Substitutions in a nanobody designed against an AP-2-alpha-like transcription factor

Target, transcription factor AP-2-alpha-like from Cypriniformes (possibly a single domain): MTFPKLPVRGFLVESVLKVSDFHQAKRYLVTSEELQRRCSPPESYSANTVVAYLRKAKGQKRKIAERLAELDVMPSTRTKLTSQCSKLCEDECSDLADDIMYLAAKTIPQKRVAQALPEEGNVHAALARTEDCMKTLKAVENALEAHWETFNLATHGLGPAVIKGTISLIDSCLKEKMKALKTKNTDV

Starting nanobody, numbered sequentially along the chain: QVQLQESGGGLVQAGGSLRLSCAASGSISSDDIMGWYRQAPGKQRELVAAIDSGGSTDYANSVKGRFTISRDNAANTVYLQMNSLKPEDTAVYYCNVLTEEDDDFYVLYWGQGTQVTVSS

Backbone model:
Amino acid sequence: MTFPKLPVRGFLVESVLKVSDFHQAKRYLVTSEELQRRCSPPESYSANTVVAYLRKAKGQKRKIAERLAELDVMPSTRTKLTSQCSKLCEDECSDLADDIMYLAAKTIPQKRVAQALPEEGNVHAALARTEDCMKTLKAVENALEAHWETFNLATHGLGPAVIKGTISLIDSCLKEKMKALKTKNTDV
Amino acid sequence: QVQLQESGGGLVQAGGSLRLSCAASGSISSDDIMGWYRQAPGKQRELVAAIDSGGSTDYANSVKGRFTISRDNAANTVYLQMNSLKPEDTAVYYCNVLTEEDDDFYVLYWGQGTQVTVSS
Repeated sequence: MTFPKLPVRGFLVESVLKVSDFHQAKRYLVTSEELQRRCSPPESYSANTVVAYLRKAKGQKRKIAERLAELDVMPSTRTKLTSQCSKLCEDECSDLADDIMYLAAKTIPQKRVAQALPEEGNVHAALARTEDCMKTLKAVENALEAHWETFNLATHGLGPAVIKGTISLIDSCLKEKMKALKTKNTDV
Repeated sequence: QVQLQESGGGLVQAGGSLRLSCAASGSISSDDIMGWYRQAPGKQRELVAAIDSGGSTDYANSVKGRFTISRDNAANTVYLQMNSLKPEDTAVYYCNVLTEEDDDFYVLYWGQGTQVTVSS
């Protein structure tokens, strides 16, 4: 992905996911490109849905429609798909995914998870199986990435980010198991 | 129109420091937000730090405690003091400014980028 060379235009929205630090909710720029994605398949937002997405009052609909026309963003006549993800802009979804992974790293004791995994056969066989599992996990991740474009669009980036984070967590636990197995192998 | 000029990038050893500067020229609203983003090869761009005209700041978790953003409102210049640099901080650093063009409608301008390379 290339950094934009031209100015990026859009609407500034206030987060609906407040972190209780102090007073001010974080603000996000919803770009014209993001709005183009919302107004296209699979979601195909109508003008009313765009107004809600931008967290604006219904009385602002005409002004928003004028701005969308200036940006060559064409709302659909009827919204085709919504979900709870429709409550969040793409950058909110990114921040939420980051916080989920931060908390996973902070609160899940990966070493203890690895220690709880069953021991199977001799150490050499267990090492080989664990390595194969890690290779298969990476192959599954790559295959999913090749096929999740619509899922990514429908979840505003949240879905793929969470899946990648989950796979990363599983990979980390398997790496801890590999470390434990290698320690046992040193006494053969 | 707004033009942004970054400076201060370069090569530094791990544990070292660099200070980036970015001067903005042109029409900027009094209620703007200036910031720094970075992009390493093969990775998505990520926020590093942002600061509004009132001095309120936001930092990525990966740089908290090591990086400090500041600004000079009279000079329309934003700075990034980067301490305790690590090889994973290697990236092109882009400054930006988010300025209000019209009633609740905003424009985000980007600089050309400056390379920061941290050797081990």

In the starting model, the binder's CDR3 paired with a target strand at Val8 and Gly10 and lay against target Leu12 and Leu29. Acidic binder residues met target Arg9, Lys26, Lys56, Lys63 and Arg67, while the framework covered target Phe3 and Pro4. All structures and outcomes here were computed, and none was measured. Changes refer to the binder, and each trial was compared with the parent sequence, the best design up to that point.

1. In the p.Leu98Ile+p.Phe105Ser+p.Tyr106Thr variant, predicted recognition of the target was far poorer. No reliable binding mode emerged. In CDR3, Leu98 had contacted both target leucines, Tyr106 had covered target Leu12, and Phe105 had nestled among target Arg9, Gly10, Phe11, Arg67 and Leu71. Removing two aromatic rings probably cost much buried surface, although individual contributions were unresolved.

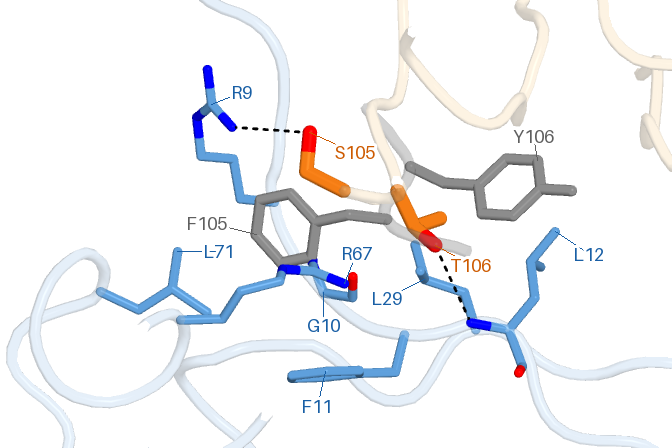
Changes p.Tyr106Thr and p.Phe105Ser near target Gly10, Phe11, Leu12 and Arg67, with old side chains gray, new ones orange and target residues blue. These views use one predicted model apiece and draw its polar contacts as dashes; the discussion ignores those that don't recur across predictions.

2. The p.Tyr109Leu variant's predicted affinity decreased. Both side chains rested on target Pro7 from the end of CDR3. A flat aromatic face may suit the proline ring better than a branched aliphatic group does.

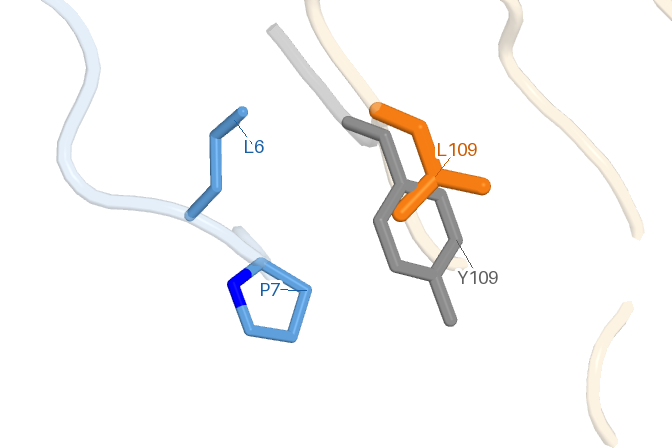
Change p.Tyr109Leu beside target Leu6 and Pro7.

3. The modelled effect of p.Asp102Glu+p.Tyr106Asp+p.Tyr109Ile on binding was a large reduction. The complex could not be placed with confidence. Glu102 retained the charge that had paired with target Arg67, but Asp106 put a carboxylate where a ring had met target Leu12, and Ile109 removed the ring at target Pro7. The aromatic losses seemed the likelier causes.

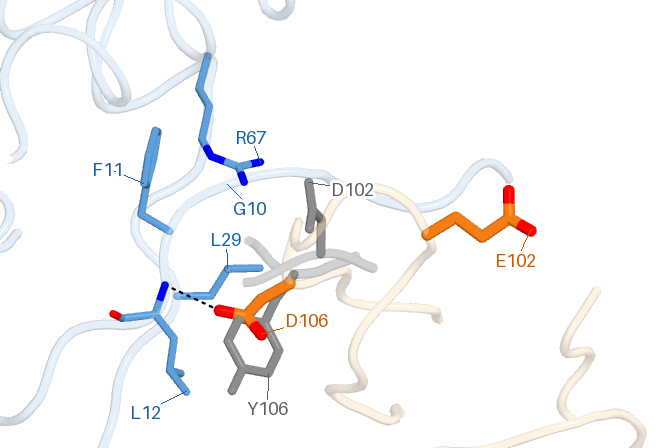
Changes p.Tyr106Asp and p.Asp102Glu near target Gly10, Leu12 and Arg67.

4. Benchmarked against the parent sequence, p.Leu108Gln ranked about equally for predicted binding. Gln108 in CDR3 kept the backbone hydrogen bond to target Val8 and the contact with target Leu29, and added packing against Val8. Framework Asn61 gained a hydrogen bond to target Asp99. Main-chain pairing probably explained the tolerance of a polar side chain. The change was not retained.

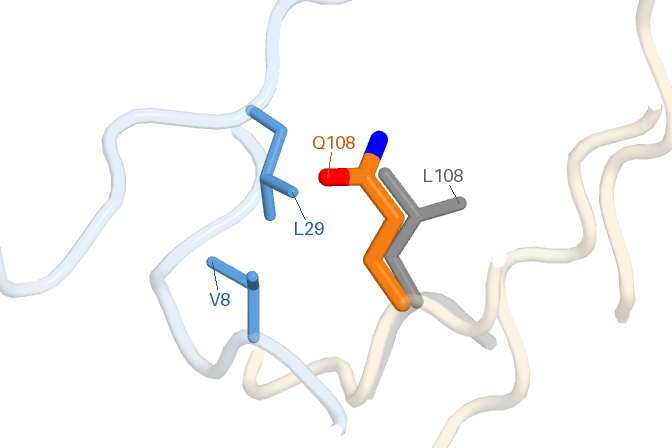
Change p.Leu108Gln beside target Val8 and Leu29.

5. When p.Leu98Glu was introduced, the modelled complex was much weaker. No dependable pose remained. Leu98 had sat against target Leu12 and Leu29, a nonpolar patch where burying a carboxylate would presumably be costly.

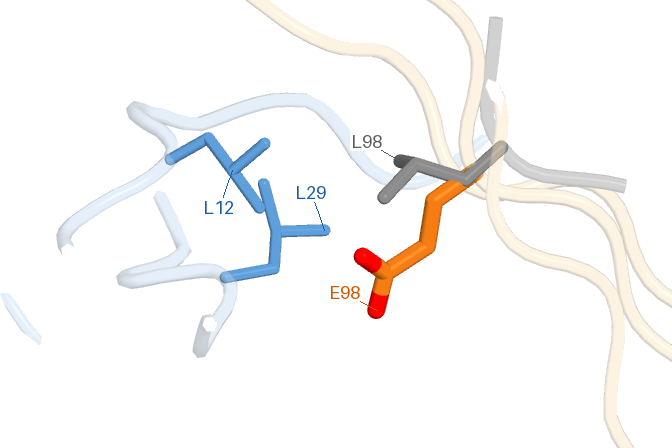
Change p.Leu98Glu beside target Leu12 and Leu29.

6. In the p.Ser56Asn+p.Asp58Asn+p.Asp102Glu+p.Leu108Gln variant, predicted recognition was essentially intact. In CDR2, Asn56 newly grazed target Gln24, and position 58 exchanged its salt bridge with target Lys26 for packing. Glu102 still paired with target Arg67, and Gln108 preserved the strand hydrogen bond. The Lys26 salt bridge thus appeared dispensable. The parent sequence was kept.

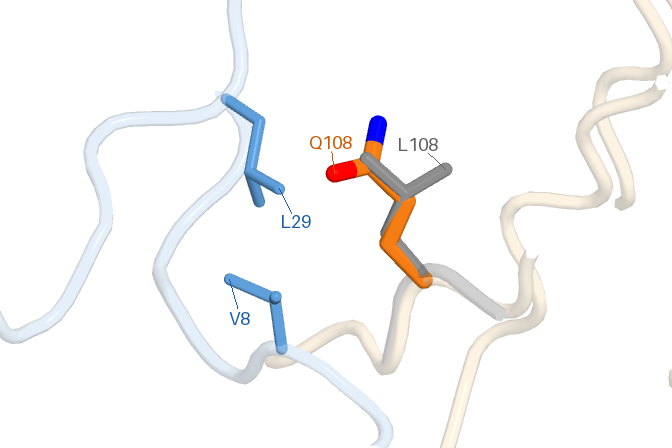
Change p.Leu108Gln with target Val8 and Leu29.

7. The p.Glu101Asp+p.Val107Trp+p.Tyr109Val variant's computed affinity decreased sharply. Its placement on the target was uncertain. In CDR3, Glu101 had formed a salt bridge with target Arg9, against which Val107 had packed. A shorter acid, crowding by tryptophan and loss of the ring at target Pro7 could each have contributed.

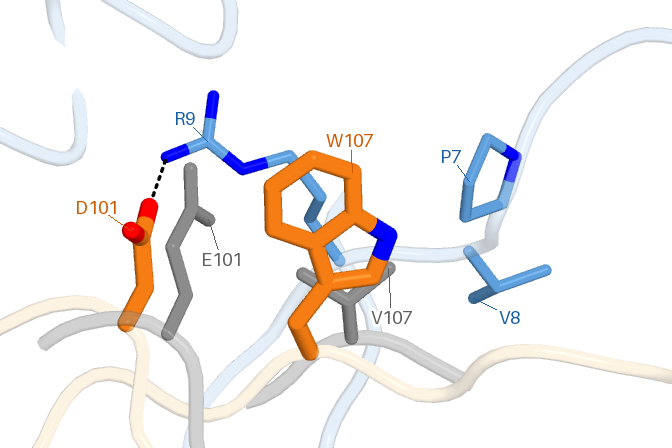
Changes p.Val107Trp and p.Glu101Asp near target Pro7, Val8 and Arg9.

8. The predicted effect of p.Ile33Val+p.Leu98Tyr+p.Asp103Phe on binding was a large reduction. Val33 in CDR1, like isoleucine, only brushed target Arg27. Tyr98 kept target Leu29 but lost Leu12, and Phe103 in CDR3 traded a salt bridge with target Lys63 for contact with target Gln60. Either loss might have mattered.

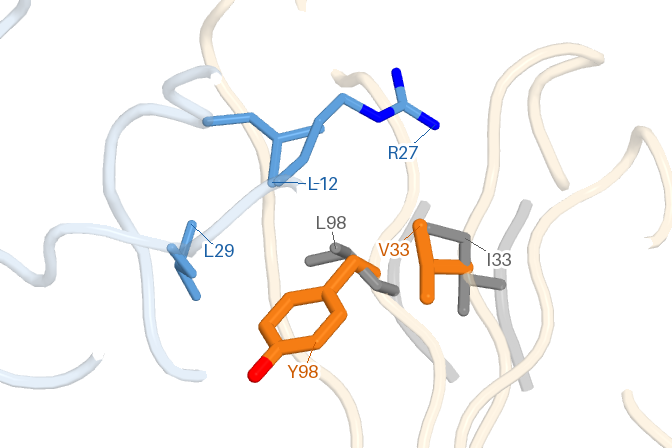
Changes p.Leu98Tyr and p.Ile33Val near target Leu12, Arg27 and Leu29.

9. Benchmarked against the parent sequence, p.Asp32Asn+p.Asp58Asn+p.Leu108Gln ranked higher for predicted binding. Position 32 in CDR1 made no stable contact before or after. Asn58 lay against target Lys26 without the salt bridge, Gln108 kept its strand pairing, and binder Asn61 again bonded to target Asp99. These features had all appeared in neutral trials, so the contacts did not explain the gain. This variant became the parent sequence.

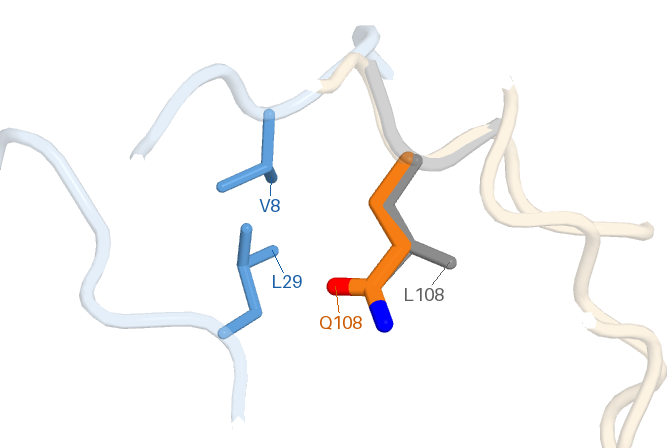
Change p.Leu108Gln next to target Val8 and Leu29.

10. When p.Asp31Thr+p.Leu98Phe+p.Tyr106Ser+p.Tyr109Ile was introduced, the modelled complex was much weaker. Thr31 in CDR1 lost the parent's salt bridge to target Arg27, Phe98 contacted target Leu12 instead of Leu29, and Ile109 scarcely reached target Pro7. Ser106 kept the backbone bond to target Gly10 and contact with Leu12. Binder Glu100 picked up Arg27, but binder Asn58 and Asn61 lost their contacts, suggesting a widely disturbed fit.

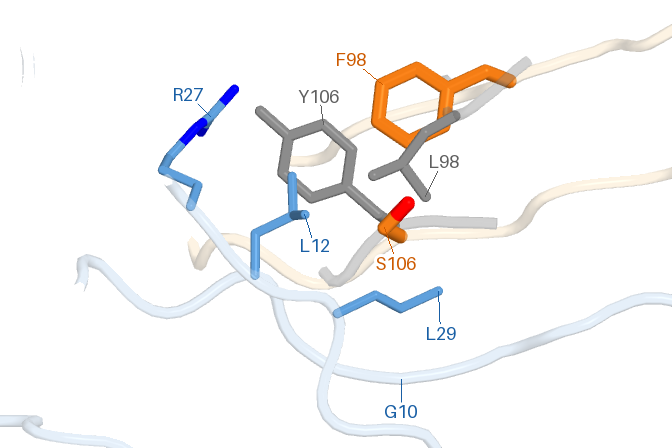
Changes p.Tyr106Ser and p.Leu98Phe near target Gly10, Leu12, Arg27 and Leu29.

11. In the p.Asp31Thr+p.Asp103Ser+p.Tyr106His variant, predicted recognition was poorer. The salt bridge to target Arg27 disappeared, and binder Asn61 left target Tyr102. Ser103 touched target Lys63 only lightly, as Asp103 had in this parent, while His106 retained target Gly10 and Leu12. Removing two acids facing a basic surface, or shrinking the ring, may have been responsible.

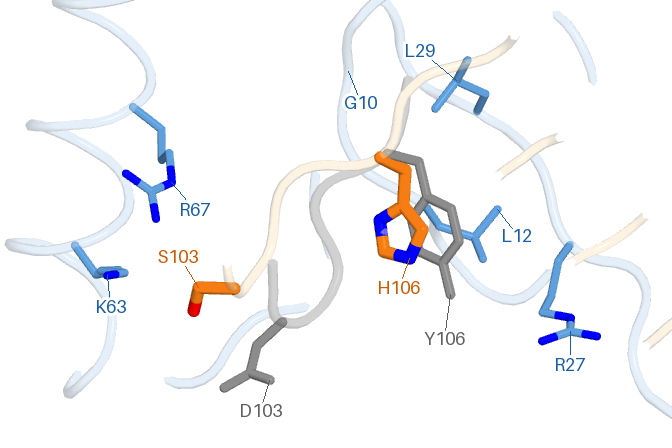
Changes p.Tyr106His and p.Asp103Ser near target Gly10, Leu12 and Lys63.

12. The p.Ile33Val+p.Asp52Asn+p.Asp104His variant's predicted affinity decreased. Val33 loosened the packing against target Arg27, and position 52 in CDR2 moved its faint contact from Arg27 to target Gln24. His104 in CDR3 lost the aspartate's light contacts with target Gly10, Phe11, Leu12 and Gln60. Binder Asn61 again left target Tyr102. Several small losses, including two negative charges, plausibly added up.

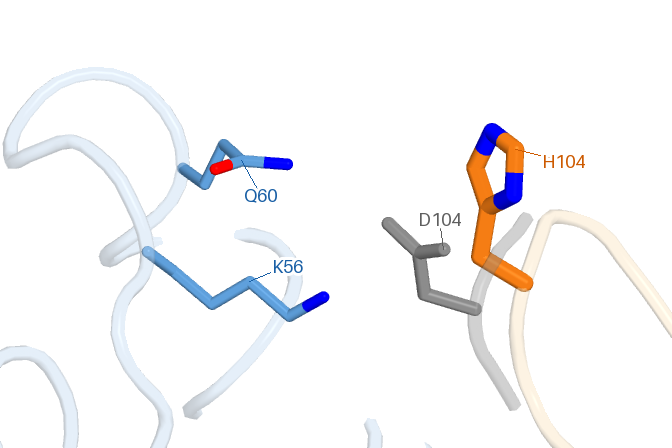
Change p.Asp104His near target Lys56 and Gln60.

13. The computed effect of p.Ser56Asp+p.Leu98Arg+p.Asp102Glu on binding was a reduction. Asp56 lost a marginal contact with target Gln24, Arg98 no longer engaged target Leu29, and Glu102 gave up the salt bridge to target Arg67. The binder shifted, with its Glu100 and Glu101 taking over target Arg27 and Arg67, respectively. Since Glu102 had been tolerated in trial 6, a charge at the leucine patch was the stronger suspect.

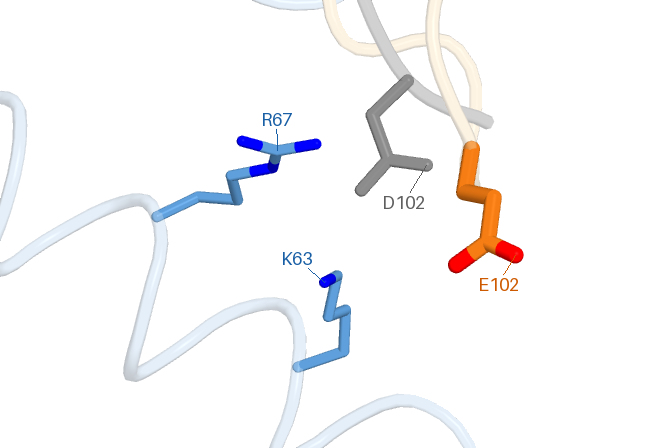
Change p.Asp102Glu near target Lys63 and Arg67.

14. Benchmarked against the parent sequence, p.Thr57Ala+p.Asn58His+p.Glu100Arg+p.Val107Arg ranked higher for predicted binding. His58 stayed against target Lys26 and added a hydrogen bond to the target Gln24 backbone. Positions 57 (CDR2) and 100 (CDR3) lacked persistent contacts before and after. Arg107 kept valine's packing on target Pro7 and Arg9 but brought like charges together. Binder Ile33 reached target Leu12, and binder Asp52 replaced Asp31 as the partner of target Arg27. The new contacts may have outweighed the repulsion, though no change was isolated. All four were carried forward.

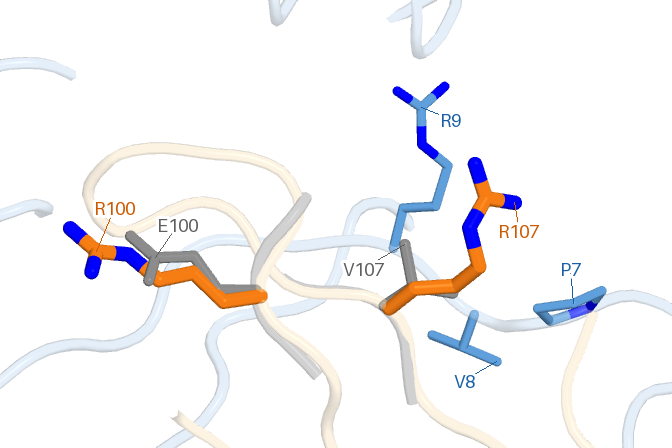
Changes p.Val107Arg and p.Glu100Arg near target Pro7, Val8 and Arg9.

15. When p.Arg107Thr was introduced, the modelled complex was tighter. Threonine gave up target Pro7 but still packed against target Arg9, without the adjacent positive charge. Relief of repulsion was the likely reason, and threonine's β-branching also suits a strand. The change was retained.

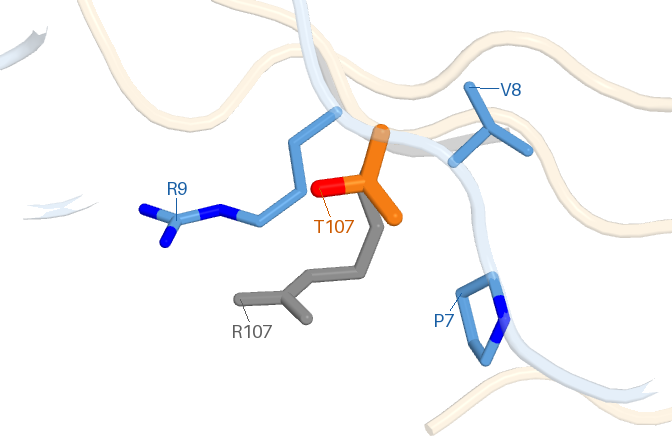
Change p.Arg107Thr beside target Pro7, Val8 and Arg9.

The trial 15 variant, p.Asp32Asn+p.Thr57Ala+p.Asp58His+p.Glu100Arg+p.Val107Thr+p.Leu108Gln relative to the start, was the best overall. Its interface was confidently modelled, and its predicted binding far exceeded that of the starting design.

Final sequence: QVQLQESGGGLVQAGGSLRLSCAASGSISSDNIMGWYRQAPGKQRELVAAIDSGGSAHYANSVKGRFTISRDNAANTVYLQMNSLKPEDTAVYYCNVLTREDDDFYTQYWGQGTQVTVSS

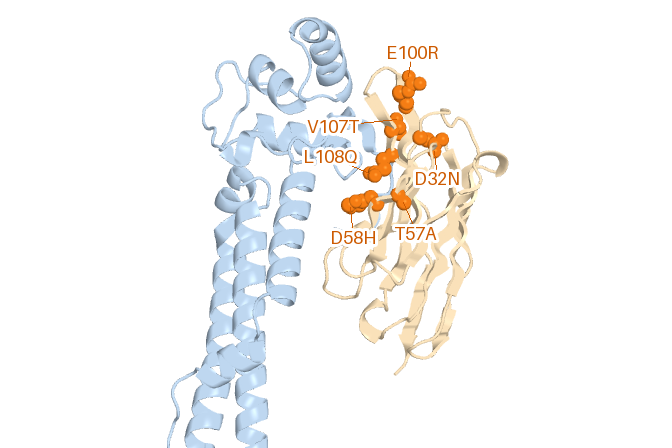
The final complex, with the target pale blue, the binder pale orange and side chains differing from the start as orange spheres.

The predictions favored a CDR3 that paired with the target strand through the backbones of binder residues 104, 106 and 108, with leucine at 98 against target Leu29 and tyrosine at 109 on target Pro7. They also favored keeping Phe105 and Tyr106, although these were altered only in combination. Acids at 101–104 complemented target Arg9, Lys56, Lys63 and Arg67, and framework Arg45, Tyr94 and Trp110, never varied, covered target Phe3. Position 108 accepted glutamine, 58 did not require an acid, and 107 suited a small, uncharged side chain. The models argued against charge at 98 (and, less directly, aromatic bulk there), aliphatic replacements at 109, and a positive charge at 107 beside target Arg9.